Shaping a nanobody against a receiver domain

A protein surface that mixes hydrophobic side chains, acidic groups and exposed backbone makes conflicting demands. A binder gains by shielding the greasy parts from water, but every polar group it buries needs a new partner. That was the problem posed by a response regulator receiver domain-containing protein from Rhodospirillales bacterium URHD0017.

The target sequence: MTGTRVLVVEDESLLAETLCDLMRDGGCEPVGPAATVAEALRLIEQGGIDVALLDIRLKQETSFAVAYALRQRGIPWLFLTSYAQHQLPDDLGDALLVEKPFSPPALIETVRRLAEGLPCQSSVASRT

The starting nanobody: QVQLQESGGGLVQAGDSLRLSCTTSGSIFRRYSIGWFRQAPGEEREFGASIHSNRLTFYADSVKGRFTISRDNAKNTVYLQMNSLKAEDTAVYYCAASRLILSFTEGTPAYWGQGTQVTVSS

This is the structural model for those sequences.
């Protein structure tokens, strides 16, 4: 396995596929996608995840439990949100938030920075 | 009311250095991305640099390598160290704060300072 392994937690299948394609274009390896907290937690338990992208709102739940599991393992993450969400649990109040829609190059750069220098090479890295 | 207060602007010559400061409330300082935007006369405001409470930093390509953003948690203050200044760096510099990562937000942060003028003469 080469490249940064990025867990994608998103219940909307088209957006989940888009995020996975963006991660591949950025030279990363998408893990999942997971549409539920239960799926995401299983993938986290398997190990080998370097960073995660979490949509805050899933079909019938939030992804906060996934964030807590990632914190427990020291795995960095960011939240994706359709609104400027600011009603996070207090102990997640310093989490990184990205509003949808987002700039693909900026998202890829943020993932790369969170992975702290792990390779995440993209043929489109200079694009907006 | 929560406020962002900039200081440190002024007139300098090309090649000089200047340090800007932005002081915030403790609640903003702990939870928000804090950064700097700049606006030259007749131009749109552009992102410069930002730092989050976990110290993750972002820089615009135009300033990368010349500007360094940092934070002092004891003073609730974010600094922008600007080195090797050029005439094209002349602008009003605004401190801004957002719950969103500032490198993704083009001019929609939740809070803005009043701005401090930086003028670089050749």
């Amino acid at each position: 396995m080469t490249g940064t392994r990025v867990l994608v937690v998103e219940d909307e299948s088209l957006l989940a596929e888009t995020l996975c394609d963006l991660m591949r274009d950025g030279g990363c390896e998408p893990v999942g996608p997971a549409a539920t907290v239960a799926e995401a937690l299983r993938l986290i338990e398997q190990g080998g995840i370097d960073v995660a992208l979490l949509d805050i709102r899933l079909k019938q739940e939030t992804s906060f439990a996934v964030a807590y599991a990632l914190r427990q393992r020291g795995i960095p993450w960011l939240f994706l949100t359709s609104y400027a969400q600011h009603q996070l649990p207090d102990d997640l109040g310093d989490a990184l938030l990205v509003e949808k829609p987002f700039s693909p190059p900026a998202l890829i750069e943020t993932v790369r920075r969170l992975a702290e220098g792990l390779p995440c090479q993209s043929s489109v890295a200079s694009r907006t | 009311q929560v406020q962002l207060q900039e200081s440190g602007g002024g007139l300098v010559q090309a090649g000089d250095s200047l340090r800007l400061s932005c002081t915030t409330s403790g609640s903003i300082f702990r939870r928000y991305s804090i950064g700097w935007f700049r606006q030259a006369p007749g131009e749109e405001r552009e992102f410069g640099a930002s730092i989050h409470s976990n110290r993750l930093t972002f820089y615009a390509d135009s300033v990368k390598g010349r500007f360094t953003i940092s934070r002092d948690n004891a003073k609730n203050t974010v600094y922008l160290q600007m080195n090797s200044l050029k005439a094209e760096d002349t602008a009003v510099y605004y401190c801004a704060a957002s719950r969103l990562i500032l490198s993704f937000t083009e001019g929609t942060p939740a809070y803005w300072g009043q701005g401090t003028q930086v003028t670089v003469s050749s």

All structures and outcomes here were computed, and none was measured in an experiment. Each candidate was compared with the baseline, the best design up to that point. Numbering runs sequentially along each chain, and CDR1, CDR2 and CDR3 are the nanobody's binding loops.

The first candidate, H52N, replaced a CDR2 histidine with a smaller amide. The starting nanobody had no reliable placement on the target, so its contacts were unknown. The substitution was predicted to diminish binding. Asn52 could not be placed either, leaving the cause open.

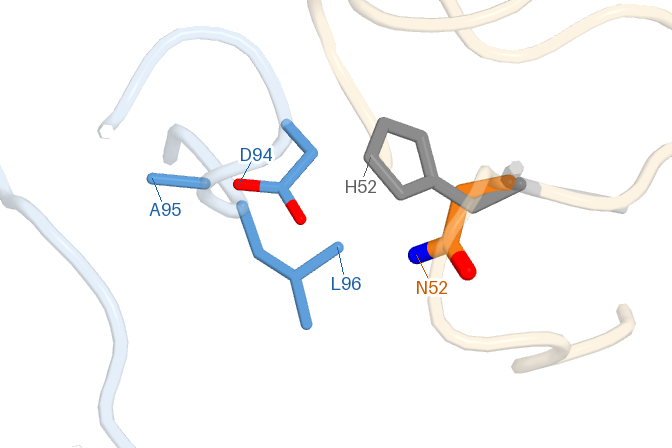
H52N beside target Asp94, Ala95 and Leu96, with the old side chain gray, the new one orange and target residues blue. Only one of the repeated predictions is pictured each time, with dashes for its possible hydrogen bonds; the text counts only contacts that most of the models share.

S53Y exchanged the next CDR2 residue, a serine with no known partners, for tyrosine. It scored below the baseline. The ring may have crowded the loop, but the complex was too uncertain to tell.

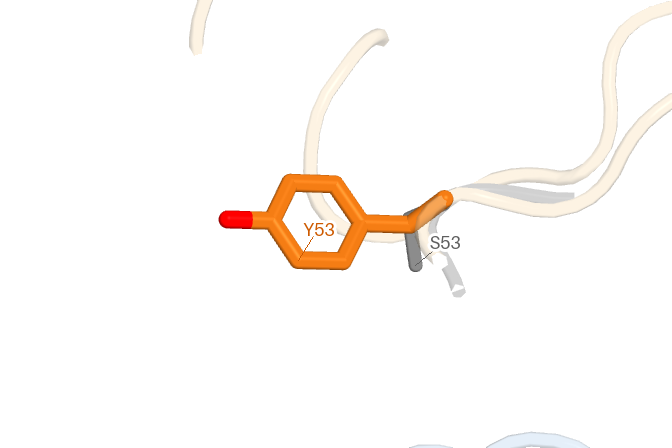
S53Y with the designs superimposed and no target residue close enough to draw.

I101L moved the branch point of a hydrophobic CDR3 side chain whose contacts were likewise unknown. Predicted binding was about unchanged. The docking stayed unresolved, though the two residues' similar chemistry may explain the tie.

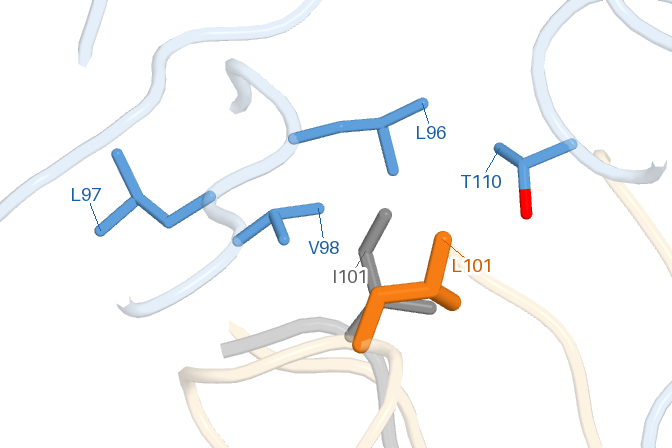
I101L with target Leu96, Leu97, Val98 and Thr110.

R30N removed a positive charge with no assigned partner from CDR1. This candidate scored about level with the baseline. It also lacked a dependable placement, and the charge seemed to matter little at this stage.

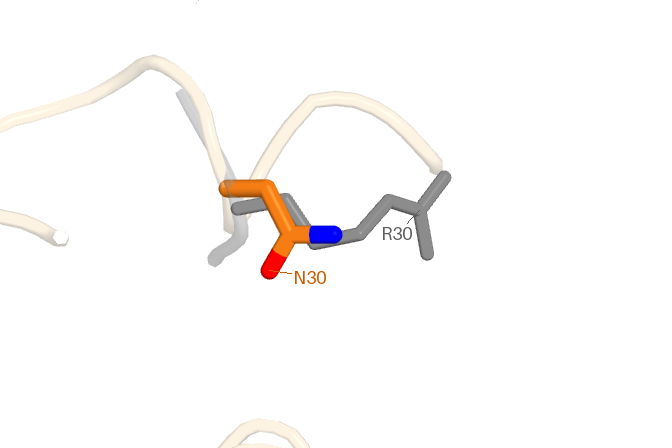
R30N, with no target residue within drawing range.

F104D put an acid in place of a CDR3 phenylalanine whose surroundings were uncertain. The result was expected to be a weaker binder. No trustworthy contacts emerged to distinguish the loss of the ring from the arrival of the charge.

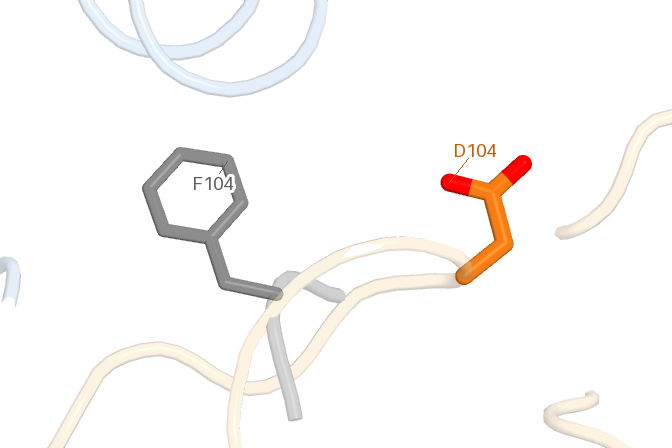
F104D in an overlay of the designs, with no target residue nearby.

L56G stripped the side chain from CDR2's Leu56, which had no established contacts. It was predicted to diminish binding. The complex remained ill-defined, so lost hydrophobic surface and a floppier loop were only possible explanations.

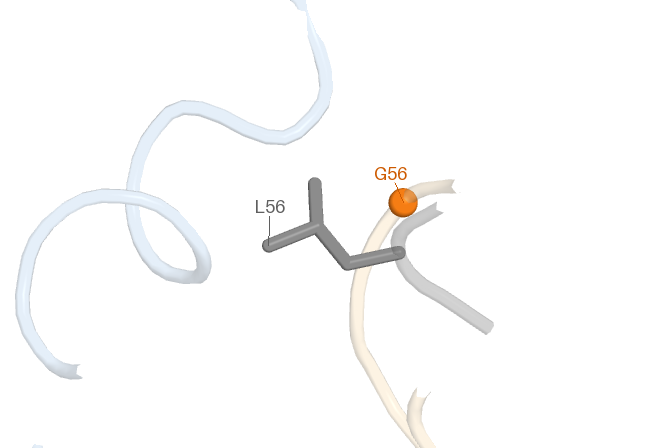
L56G with the designs overlaid and no target residue in range.

R99H swapped a CDR3 arginine, its partners unknown, for a shorter and mostly neutral histidine. It scored below the baseline. There was no credible interface from which to read a reason.

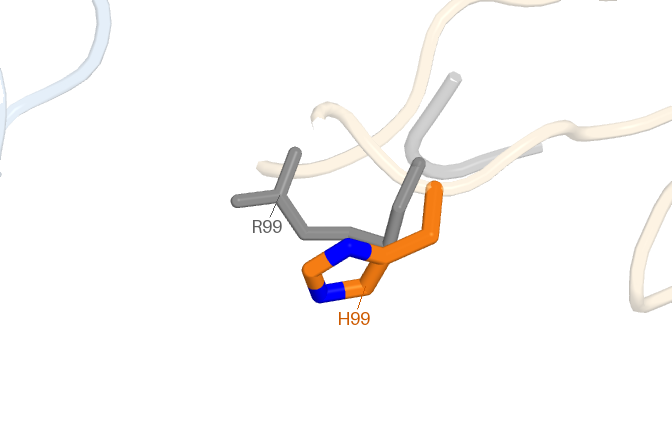
R99H in superimposed designs, with no target residue close by.

L56F returned to the unplaced CDR2 leucine with an aromatic ring. Predicted binding held about steady, and the docking was still doubtful. Together with the glycine result, this suggested that the position preferred a sizeable hydrophobic group.

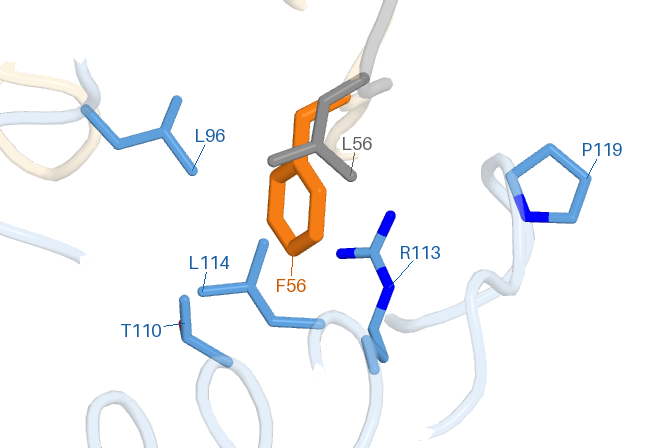
L56F with target Leu96, Thr110, Arg113, Leu114 and Pro119.

S103P replaced a CDR3 serine, also without known contacts, with proline. It was predicted to boost binding and became the baseline. The nanobody now had a credible placement, with Pro103 just grazing target Glu99. So light a contact suggested an indirect benefit: proline restricts the backbone and may have held CDR3 in a suitable shape.

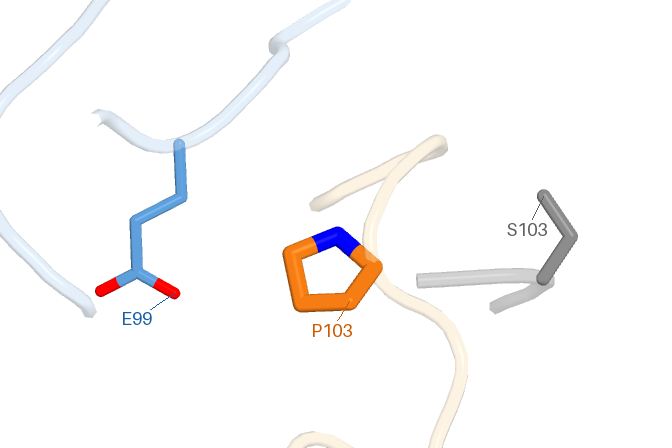
S103P near target Glu99, with the designs superimposed.

P103N traded that proline, at the edge of target Glu99, for asparagine. The candidate scored below the baseline, and its placement became uncertain again. Asparagine, like serine, allows more backbone freedom, which fitted the idea that rigidity helped here.

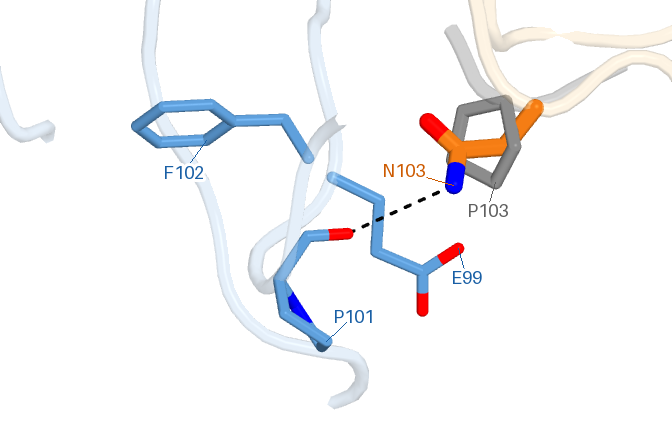
P103N with target Glu99, Pro101 and Phe102.

L56K introduced lysine where the binder's Leu56 now rested against target Arg113. It was expected to be a far weaker binder, and no reliable docking survived. Leucine can lie along arginine's hydrocarbon stem, whereas lysine probably brought like charges together. All the substitutions at this position were consistent with a preference for uncharged bulk.

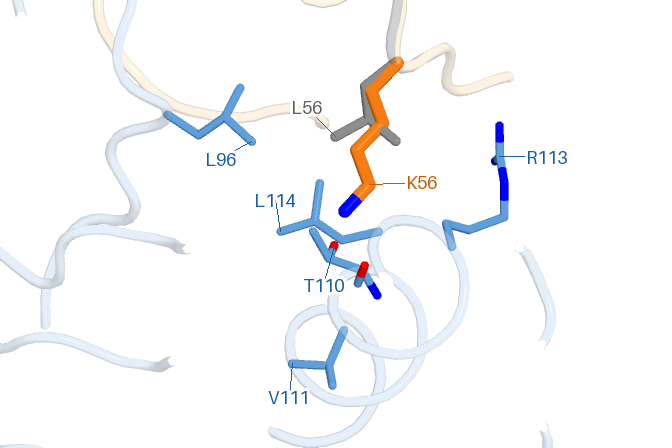
L56K in an overlay with target Leu96, Thr110, Val111, Arg113 and Leu114.

F58L shrank a CDR2 phenylalanine that brushed target Thr110. It was predicted to diminish binding. Leu58 instead skimmed target Ser122, and the binder's Thr57 gained a hydrogen bond to the backbone of target Cys120, while its Leu56 came away from target Arg113. The rearrangement apparently cost more than the new bond repaid.

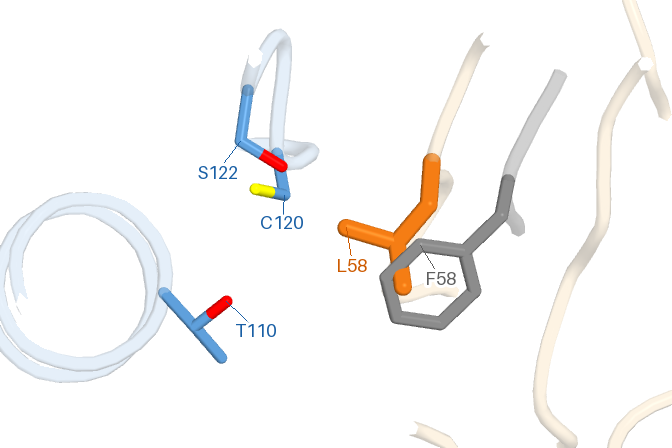
F58L with target Thr110, Cys120 and Ser122.

L100P placed proline at a CDR3 leucine that lay against target Leu97 and Glu99. It scored far below the baseline, and the nanobody could no longer be placed with confidence. Proline removes both leucine's reach and a backbone NH, so it may have spoiled packing and loop shape together.

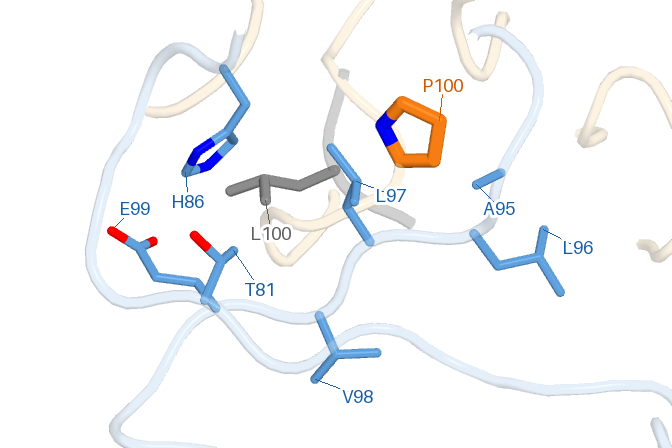
L100P in an overlay with target Thr81, His86 and Ala95 through Glu99.

N54Q added one methylene to a CDR2 asparagine that sat against target Leu96. It was predicted to boost binding greatly and joined S103P in the baseline. The nanobody shifted on the target, and Gln54 kept the Leu96 contact while forming a hydrogen bond to the backbone of target Asp94. The extra length probably let one side chain serve both a greasy and a polar neighbor, although the shift may also have contributed.

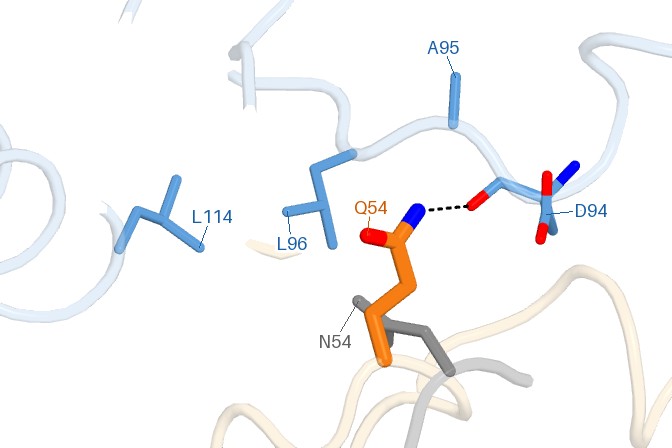
N54Q with target Asp94, Ala95, Leu96 and Leu114.

P109I put isoleucine at a CDR3 proline that had no persistent contact with the target. It scored above the baseline and was carried forward. Ile109 made no lasting contact either, so the interface did not explain the gain. A change in the loop's own shape or packing was one possibility.

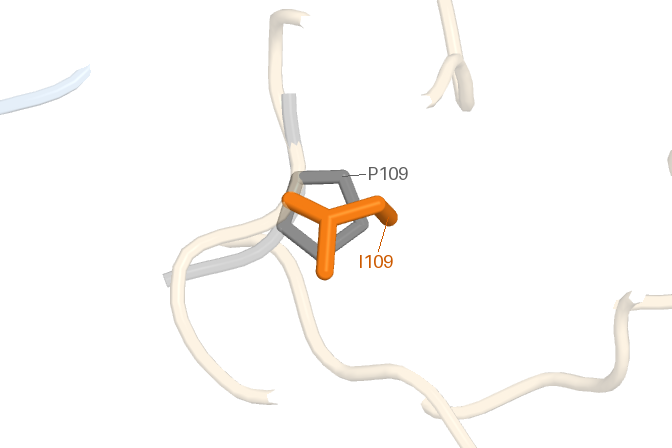
P109I, with no target residue near enough to draw.

F104W enlarged the ring of CDR3's Phe104, which did not consistently touch the target. Predicted binding stayed about the same, and phenylalanine was retained. Trp104 also found no regular partner. Given the earlier aspartate result, an aromatic group here may have supported the nanobody's own structure.

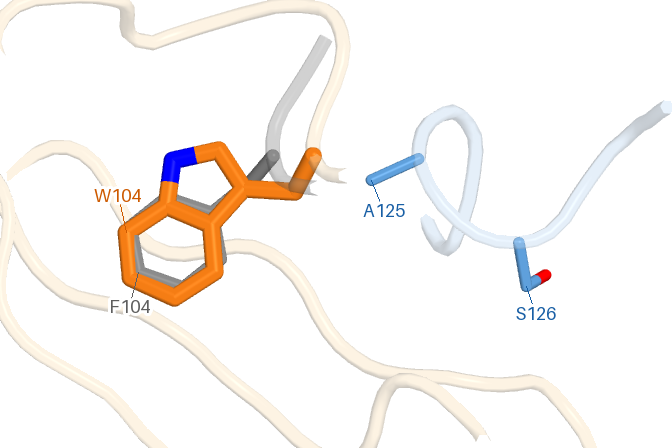
F104W with target Ala125 and Ser126.

T108D substituted aspartate for a CDR3 threonine in light contact with target Glu99. The candidate was expected to be a much weaker binder. Its placement became unreliable, plausibly because the new carboxylate and the glutamate repelled each other.

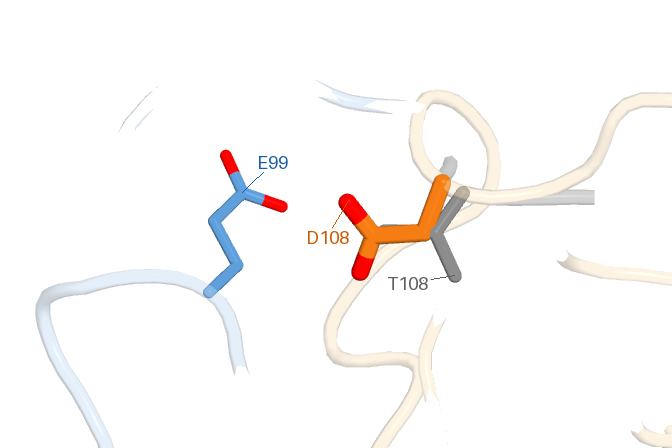
T108D beside target Glu99.

The best design overall was S103P+N54Q+P109I, which scored far above the starting nanobody and had a confidently modelled interface.

Its sequence: QVQLQESGGGLVQAGDSLRLSCTTSGSIFRRYSIGWFRQAPGEEREFGASIHSQRLTFYADSVKGRFTISRDNAKNTVYLQMNSLKAEDTAVYYCAASRLILPFTEGTIAYWGQGTQVTVSS

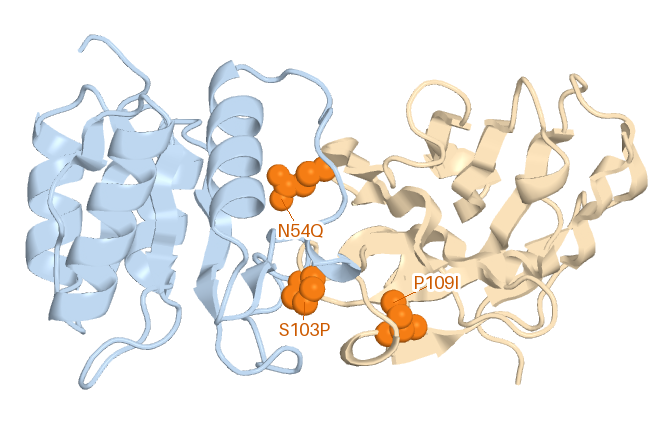
The whole final complex, with the target pale blue, the binder pale orange and the side chains of S103P+N54Q+P109I as orange spheres.

The predictions favored a binder that paired CDR3 with the target's Leu97 to Glu99 strand. The binder's Ile101 and Leu102 made backbone-to-backbone hydrogen bonds with target Leu97 and Glu99, respectively. Hydrophobic side chains covered the surroundings: Leu100 met target Ala84, Leu97 and Glu99, Ile101 met target Leu96 and Val98, and Leu102 met target Val98 and Ala106.

Around that core, the favored side chains were polar ones that could also pack. In CDR2, the His52 ring lay against target Asp94 and Leu96, and Gln54 had the length to reach the Asp94 backbone. CDR1's Arg31 formed a salt bridge with target Asp90, and framework Lys64 hydrogen-bonded to the backbone of target Gln121, though neither was tested by substitution.

Among supporting binder positions, the predictions favored proline at 103, isoleucine over proline at 109, an aromatic ring at 104 and, at least before the nanobody shifted, hydrophobic bulk at 56 and phenylalanine at 58. They argued against proline at 100, tyrosine at 53 and histidine at 99, and strongly against charges placed near like charges on the target, as with lysine at 56 or aspartate at 108.